User: What surface does this nanobody cover on its target, a putative globin from Ixodes scapularis?

Target: MSWLFGSASADMPSTKTGLTTSDKCAIKDTWTMFRRETRTNALSLFVALFSRYPEYQKMFPNFADVALKDMMQCPSLTAHALTVIYALASIIESIDDENTMVELIKKNIRNHVRRSVTPEHFVNINNLLIEVMQVKLRSRMTASVIVSWKKFFAMHDAVTRQTYDEFRAQSAVERAAGTSNSGV

Starting nanobody: QVQLVESGGGLVQAGGSLRLSCAASGFRFGVWRMEWYRQAPGKEREGVAAIGGKGHGTRYADSVKGRFTISRDNAKNTVYLQMNSLKPEDTAVYYCNVYPIELGVPEGDYWGQGTQVTVSA

Backbone model:
Amino acid sequence: MSWLFGSASADMPSTKTGLTTSDKCAIKDTWTMFRRETRTNALSLFVALFSRYPEYQKMFPNFADVALKDMMQCPSLTAHALTVIYALASIIESIDDENTMVELIKKNIRNHVRRSVTPEHFVNINNLLIEVMQVKLRSRMTASVIVSWKKFFAMHDAVTRQTYDEFRAQSAVERAAGTSNSGV
Amino acid sequence: QVQLVESGGGLVQAGGSLRLSCAASGFRFGVWRMEWYRQAPGKEREGVAAIGGKGHGTRYADSVKGRFTISRDNAKNTVYLQMNSLKPEDTAVYYCNVYPIELGVPEGDYWGQGTQVTVSA
């Protein structure tokens, strides 16, 4: 081993996100592989989501009553699934600019705080995405890669809950002041 | 070979209760979403309740919410529908259904033969 052994500690977790350079590389590499079949994989995620959590389907009026057997041919579900995957892609593509990445997460969460979507919904979707990636990418999803993805989604969950807490605190201040506010 | 067998139907007075069972075999029972449907005479088949795989996520038709409870026992490969506060409008043949779909690839659409539920006034 060379003079670079002193740099083993140089791959330290970010103080902002907890991610190491190795984590970011693993996430980017496997995400690139997953994106090669974006449409199919986005649909697979949502079919798996509604198979695991049937109650989540009623949150989507445009496909609330679509049977599982018809979902793969449902254009409104396909459009929504692609929108979700592209939103996540924009977050992941910013992983090396952690300030922008965190702001992209917050922006996405702010769009959801009024829609009866909770942080637990995001946790369940994110965990299921890891499962879908394991099946789709097989041996490329090694134990260490899975740990990297779990760290990424733990950071996402922390930002999500912080954003919800900020929304609730701002709403309480505005109610105490007698001000009506549609939020940001 | 996937098989679904419903039981527990019968005649009951309004306000009464019944518990339907769907015994399942021939697939990985705990992984897949299981559903109950019903079909009244002269009407289209409608979804009644669904229960998700691995978890206990559930969904109900508005007409039965609060009265019916879907559950599963993965050790017995059985799905249940507990029907309380039954109404004449609940009279129908009740069917169990599974649509196993692995990674967007369907493995089939499987139905039981149904069990009759009749609710008298």
């Amino acid at each position: 081993m060379s003079w670079l052994f002193g740099s083993a500690s140089a791959d330290m977790p970010s103080t902002k996100t907890g991610l190491t350079t190795s984590d970011k590389c693993a996430i980017k590499d496997t995400w690139t592989m997953f994106r090669r079949e974006t449409r199919t994989n986005a649909l697979s995620l949502f079919v798996a989501l509604f198979s695991r959590y049937p109650e989540y389907q009623k949150m989507f009026p445009n496909f609330a009553d679509v049977a599982l057997k018809d979902m793969m041919q449902c254009p409104s579900l396909t459009a929504h699934a692609l929108t979700v995957i592209y939103a996540l892609a924009s977050i992941i593509e910013s992983i090396d600019d952690e300030n922008t990445m965190v702001e992209l997460i917050k922006k996405n969460i702010r769009n959801h705080v009024r829609r009866s979507v909770t942080p637990e919904h995001f946790v369940n979707i994110n965990n299921l995405l890891i499962e879908v990636m394991q099946v789709k990418l097989r041996s490329r999803m090694t134990a260490s890669v899975i740990v990297s993805w779990k760290k990424f989604f733990a950071m996402h969950d922390a930002v999500t809950r912080q954003t919800y807490d900020e929304f609730r605190a701002q709403s309480a201040v505005e109610r105490a002041a007698g001000t009506s506010n549609s939020g940001v | 070979q996937v098989q679904l067998v419903e039981s527990g139907g019968g005649l009951v007075q309004a306000g009464g209760s019944l518990r339907l069972s769907c015994a399942a075999s021939g697939f990985r029972f705990g992984v897949w979403r299981m559903e109950w449907y019903r079909q009244a005479p002269g009407k289209e088949r409608e979804g009644v309740a669904a229960i998700g795989g691995k978890g206990h996520g559930t969904r109900y038709a508005d007409s039965v919410k609060g009265r019916f409870t879907i559950s599963r026992d993965n050790a017995k490969n059985t799905v249940y529908l507990q029907m309380n506060s039954l109404k004449p409008e609940d009279t129908a043949v009740y069917y169990c259904n599974v649509y196993p779909i692995e990674l967007g690839v369907p493995e089939g659409d499987y139905w039981g033969q149904g069990t009759q539920v009749t609710v008298s006034a």

Reply: It covers a mostly helical patch, spanning target Ser44 to Lys69 and Glu131 to Lys136. Binder Arg33, in CDR1, hydrogen-bonds to target Gln57 and the Phe50 backbone, while binder Arg59, in CDR2, forms a salt bridge with target Asp65. Numbering is sequential along each chain, with no antibody scheme. All structures and effects come from a model's assessment of the predicted interface, not from measurement.

User: What do Gly52His and Lys54Leu do in the first trial?

Reply: They are predicted to weaken binding greatly. In the starting CDR2, Gly52 grazes target Ser51, Arg52 and Pro54, and Lys54 pairs with target Glu131. The variant cannot be placed reliably. Histidine may be too bulky here, though neither substitution is tested alone.

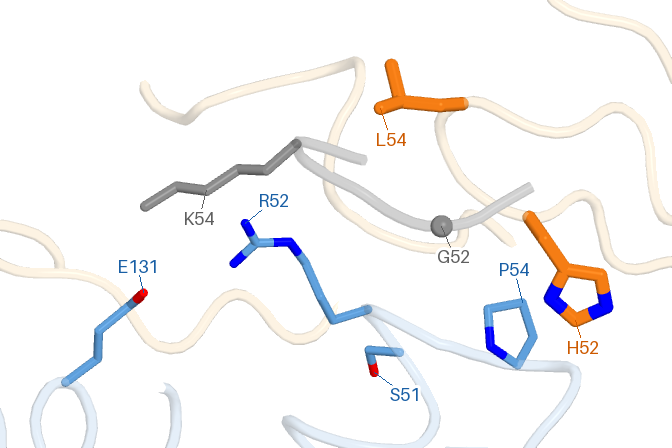
Gly52His and Lys54Leu, with old side chains gray, new ones orange, and target Ser51, Arg52, Pro54 and Glu131 blue. Throughout, dashed lines are the polar contacts of just the one model drawn; the discussion ignores those that don't recur across predictions.

User: How about Gly53Asn with Glu102Asn?

Reply: Predicted binding is far weaker than for the starting design, which remains the incumbent, the best so far. Binder Gly53 shares a backbone-to-backbone hydrogen bond with target Ser51, while binder Glu102 only brushes target Val135. No dependable arrangement emerges, perhaps because glycine permits a CDR2 shape that asparagine disfavors.

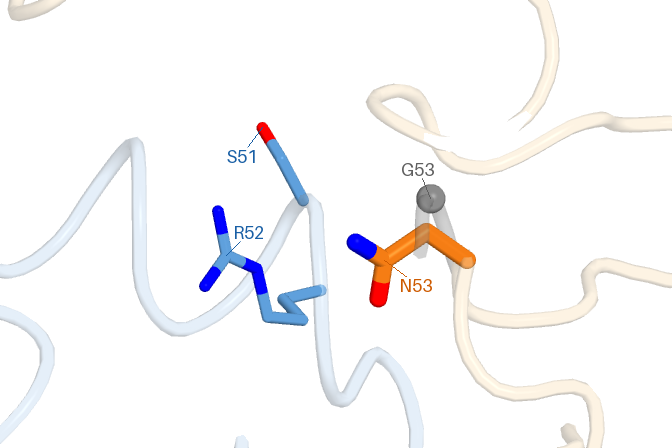
Gly53Asn with target Ser51 and Arg52.

User: And Tyr99Ile with Leu103Trp, in CDR3?

Reply: This pair is predicted to weaken binding. Binder Tyr99 lies against target Leu68 and Lys69. Binder Leu103 meets target Val135 and Lys136, and its backbone hydrogen-bonds to target Ser44. Tryptophan could crowd that spot, but the new contacts are too uncertain to tell.

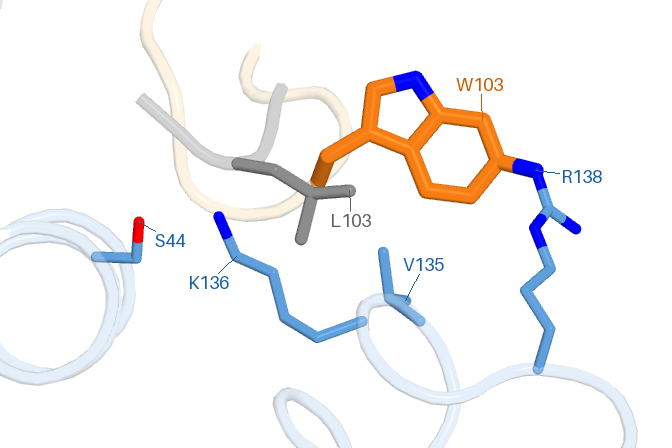
Leu103Trp with target Ser44, Val135 and Lys136.

User: What comes of Lys54Asp and Ile101Phe?

Reply: They are predicted to strengthen binding, and both are kept. In CDR3, Ile101 rests on target Val47, whereas the phenylalanine ring spreads over target Ser44, Val47 and Ala48. Binder Asp54 has no lasting contact, giving up the lysine's salt bridge but also removing a positive charge beside target Arg52.

The nanobody shifts as well. Its Arg28 now pairs with target Glu131 and its Trp32 meets target Ser51 and Arg52, while its Lys65 leaves the like-charged target Lys58. Some packing on target Lys69 and Val135 is lost. Broader ring contact and reduced repulsion could each contribute.

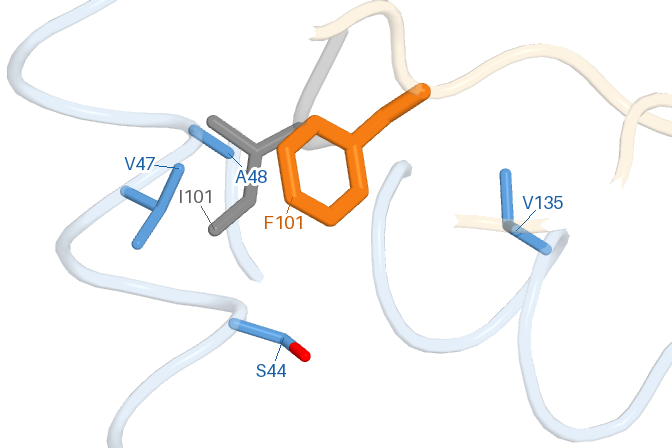
Ile101Phe with target Ser44, Val47 and Ala48, the old binder laid onto the new pose.

User: What about Arg28Tyr and Val31Tyr, in CDR1?

Reply: Binding is predicted to weaken sharply. The incumbent's Arg28 bridges to target Glu131, and its Val31 sits against target Arg52. The variant has no trustworthy placement. Tyrosine lacks arginine's charge and is much larger than valine, so either substitution may be responsible.

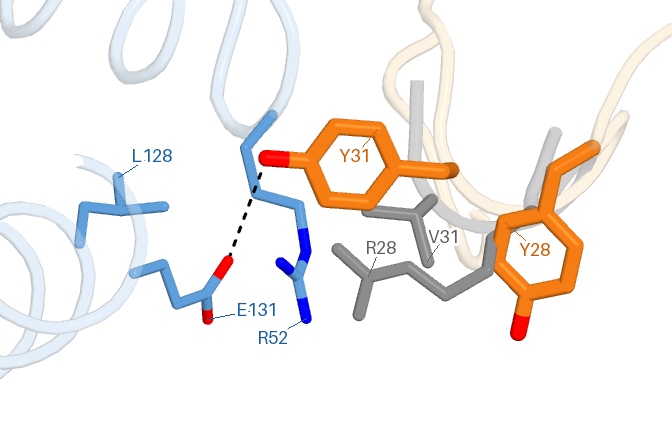
Arg28Tyr and Val31Tyr with target Arg52, Leu128 and Glu131.

User: And Leu103Pro alone?

Reply: It is predicted to strengthen binding and joins the incumbent. Since the shift, binder Leu103 only skims target Gln134 and Val135, whereas proline settles against Gln134. Its compact ring also restricts the backbone, which may hold CDR3 in a suitable shape.

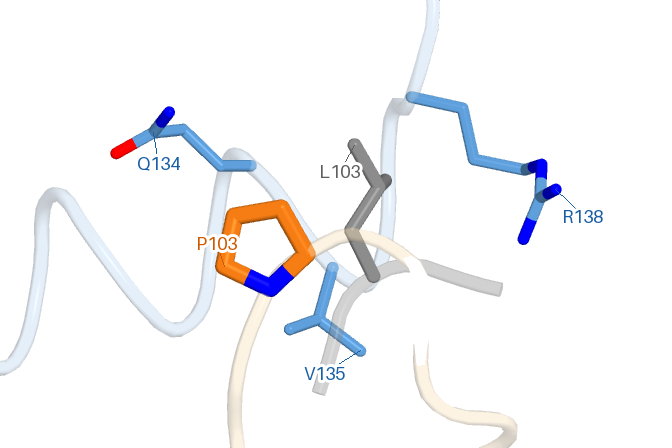
Leu103Pro with target Gln134, Val135 and Arg138.

User: How do Ala50Leu and Tyr99Pro fare?

Reply: Together they are predicted to weaken binding greatly. Binder Ala50, in CDR2, has no persistent contact, while binder Tyr99 now touches target Val47 and hydrogen-bonds through its backbone to target Ser51. The variant's position is unresolved. Proline is rigid and has no amide hydrogen, so it may disrupt that bond, although this trial does not isolate it.

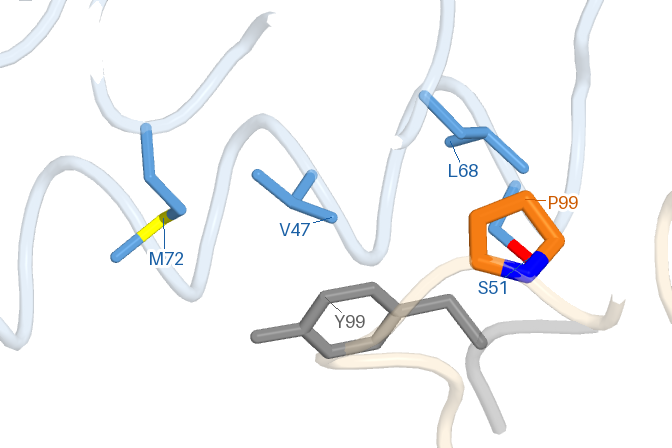
Tyr99Pro with target Val47, Ser51 and Leu68, the variant laid onto the earlier pose.

User: What happens with Tyr99Ile and Phe101Pro?

Reply: Much weaker binding is predicted. The binder gives up the Tyr99 ring on target Val47 and the Phe101 ring across target Ser44, Val47 and Ala48, and no reliable complex results. Lost packing on this helix, or a loop distorted by proline, could explain it.

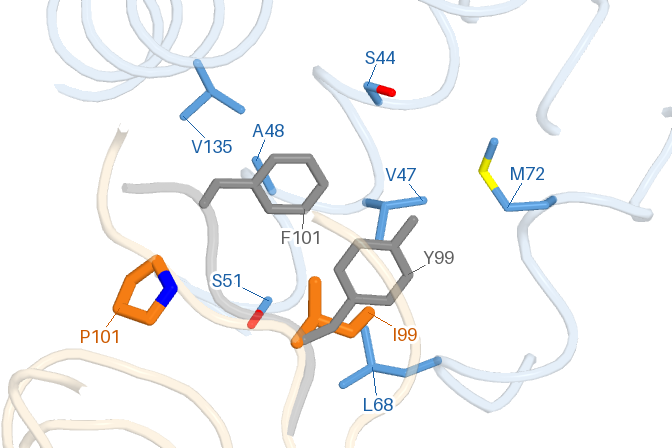
Tyr99Ile and Phe101Pro with target Ser44, Val47, Ala48 and Ser51, the variant laid onto the earlier pose.

User: And Tyr99Trp with Glu102Asp?

Reply: These are predicted to strengthen binding, so both carry forward. Binder Trp99 keeps the contacts with target Val47 and Ser51, and its larger ring reaches the hydrophobic target residues Leu68 and Met72. Binder Asp102, like the glutamate, hardly reaches target Val135. Elsewhere, binder Glu107 gains packing against target Val135 and Lys136. The added contact plausibly helps, but the credit cannot be divided.

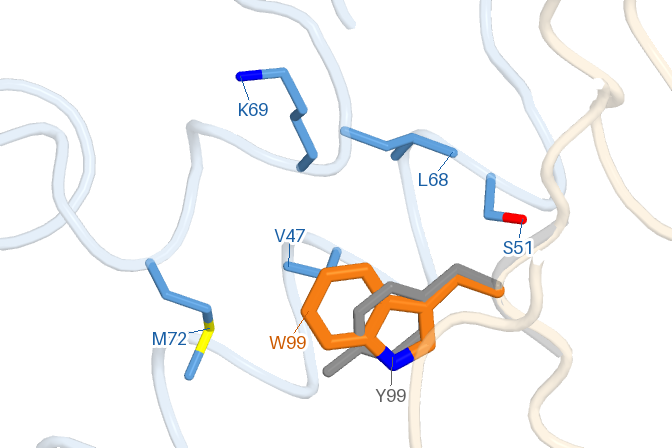
Tyr99Trp with target Val47, Ser51, Leu68 and Met72.

User: What do Glu107Asp and Asp109Arg do?

Reply: They are predicted to weaken binding severely. In CDR3, Glu107 hydrogen-bonds to target Ser44 and forms a salt bridge with target Lys136, while Asp109 lightly touches target Lys69. The new contacts are uncertain. The shorter aspartate may miss its partners, and arginine may repel target Lys69.

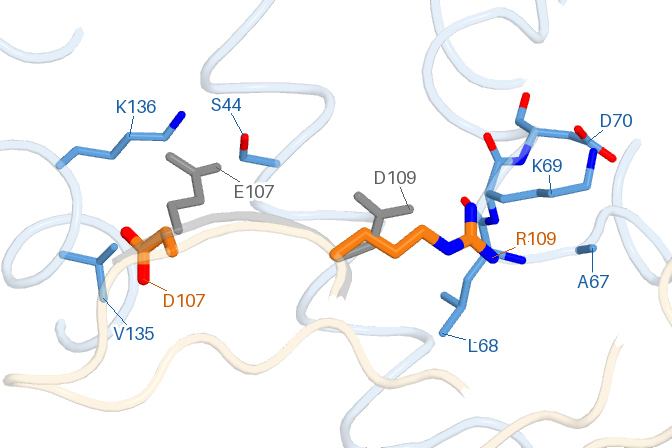
Glu107Asp and Asp109Arg with target Ser44, Lys69 and Lys136, the variant laid onto the earlier pose.

User: How about Trp99Tyr with Pro106Gly?

Reply: Binding is predicted to weaken. Binder Tyr99 retains target Val47 and Ser51 but loses Leu68 and Met72. Binder Glu35 and Tyr37 lose hydrogen bonds to the target backbone at Leu68 and Lys69, and binder Glu107 slips off target Val135. In CDR3, Gly106 brushes that valine, where proline has no steady contact. Reduced packing or a floppier loop may be the cause.

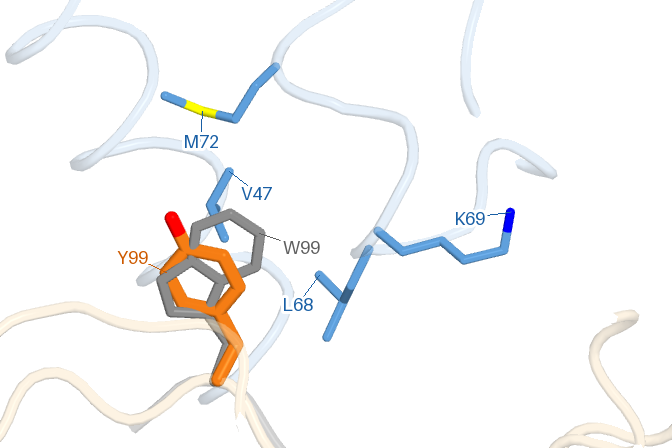
Trp99Tyr with target Val47, Leu68, Lys69 and Met72.

User: And Trp99Tyr with Ala50Leu?

Reply: This combination is predicted to strengthen binding and becomes the incumbent. Binder Leu50 reaches target Pro54, which the alanine no longer does. Nearby, binder His56 gains hydrogen bonds to target Arg52 and Glu55 and leans on target Tyr53. Binder Tyr99 keeps target Val47, Ser51 and Leu68 but loses Met72, and the hydrogen bonds from binder Glu35 and Tyr37 disappear again. Closer CDR2 contact may outweigh those losses. Each substitution also appears in a losing pair, so a pair's result is a poor verdict on either member.

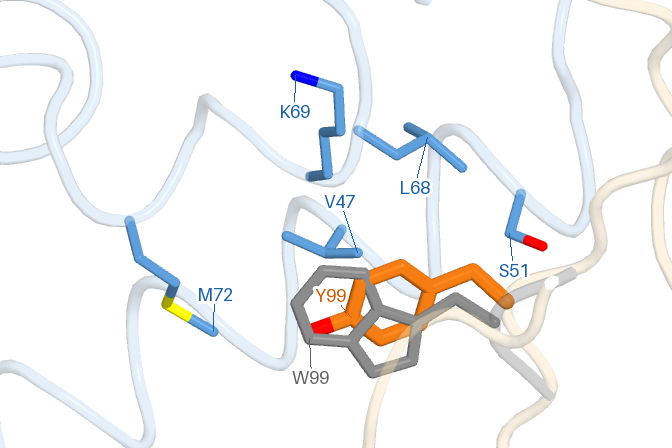
Trp99Tyr with target Val47, Ser51, Leu68 and Met72.

User: What follows from Tyr99Val and Asp109Asn?

Reply: Predicted binding is about the same, and the incumbent stays. Binder Val99 keeps target Leu68 and the backbone bond to target Ser51, but not the contact with Val47. Binder Asn109 sits more closely against target Lys69, while binder Leu50 loses target Pro54. These small changes may offset one another.

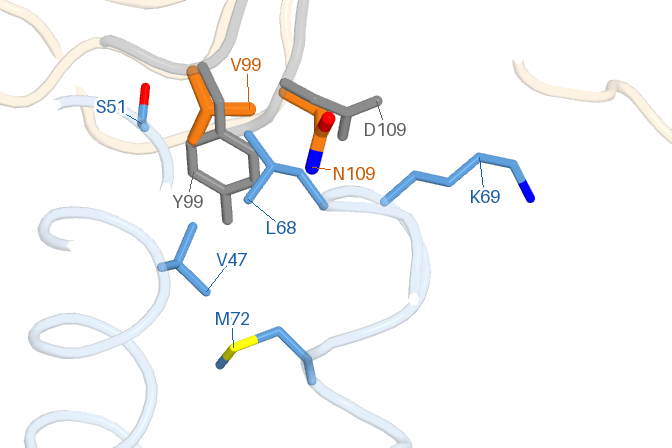
Tyr99Val and Asp109Asn with target Val47, Ser51, Leu68 and Lys69.

User: What about Tyr99Phe and Glu107Leu?

Reply: The pair is predicted to weaken binding greatly. Binder Phe99 reproduces the tyrosine's contacts. Binder Leu107 lies against target Val135 and Lys136, but cannot make glutamate's hydrogen bond to target Ser44 or its salt bridge with Lys136. Losing those polar links is the likelier cause, though it is not isolated.

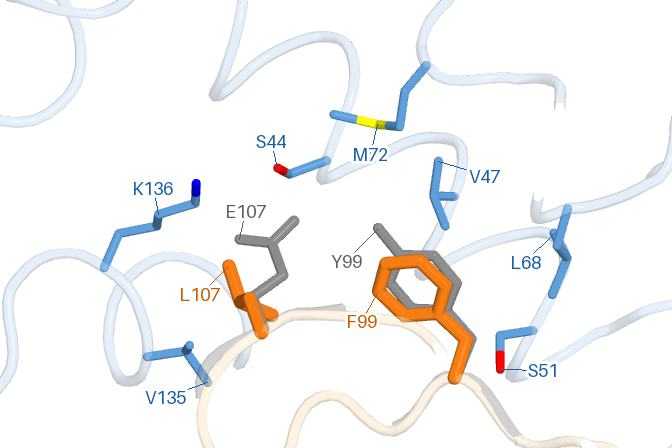
Tyr99Phe and Glu107Leu with target Ser44, Val47, Leu68, Val135 and Lys136.

User: And Tyr99Val by itself?

Reply: It leaves predicted binding essentially unchanged, so tyrosine stays. Valine still touches target Val47 and Leu68 and keeps the backbone bond to target Ser51, suggesting that an aromatic ring is optional here.

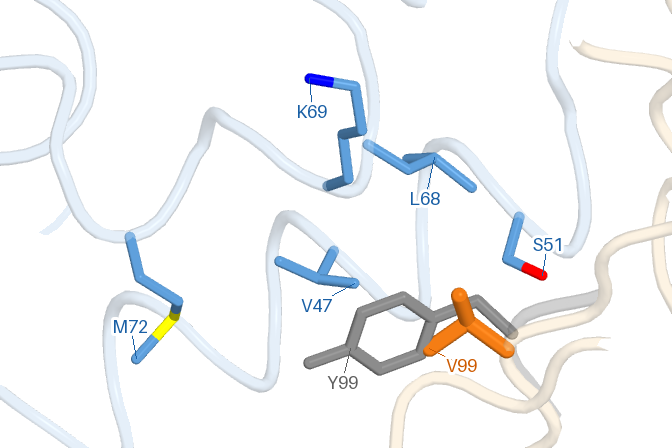
Tyr99Val with target Val47, Ser51 and Leu68.

User: Which design comes out best, and what does this target want?

Reply: The best carries Ala50Leu, Lys54Asp, Ile101Phe, Glu102Asp and Leu103Pro. Its interface is modelled with confidence, and it is predicted to bind far more strongly than the start.

Best design: QVQLVESGGGLVQAGGSLRLSCAASGFRFGVWRMEWYRQAPGKEREGVALIGGDGHGTRYADSVKGRFTISRDNAKNTVYLQMNSLKPEDTAVYYCNVYPFDPGVPEGDYWGQGTQVTVSA

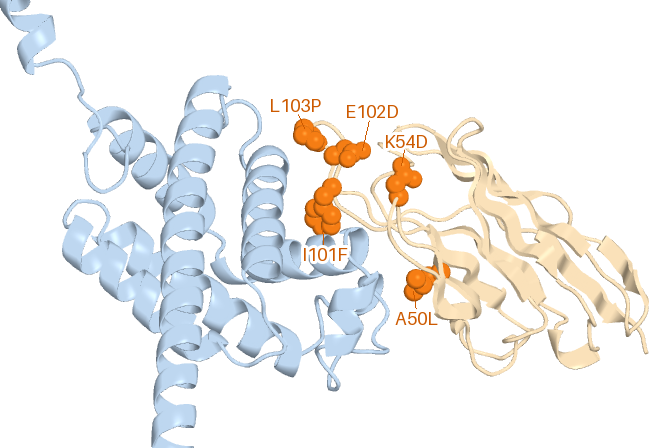
The whole complex, with the target pale blue, the binder pale orange and side chains that differ from the start as orange spheres.

The predictions favor central packing flanked by charge pairs. For packing, they favor an aromatic ring at binder position 101 over target Val47 and Ala48, proline at binder 103 against target Gln134, and probably leucine at binder 50 on target Pro54. Binder position 99 accepts tyrosine, tryptophan or valine, each keeping the backbone bond to target Ser51.

Binder Arg28, Arg59 and Glu107 pair with target Glu131, Asp65 and Lys136, respectively. Binder Trp32, Arg33 and His56 also hold the central helix, though they, like Arg59, are never varied.

With the caution that the evidence comes from paired substitutions, the predictions disfavor replacing the binder's glycines at 52 and 53, placing tyrosines at 28 and 31, putting proline at 99 or 101, and shortening Glu107 or removing its charge.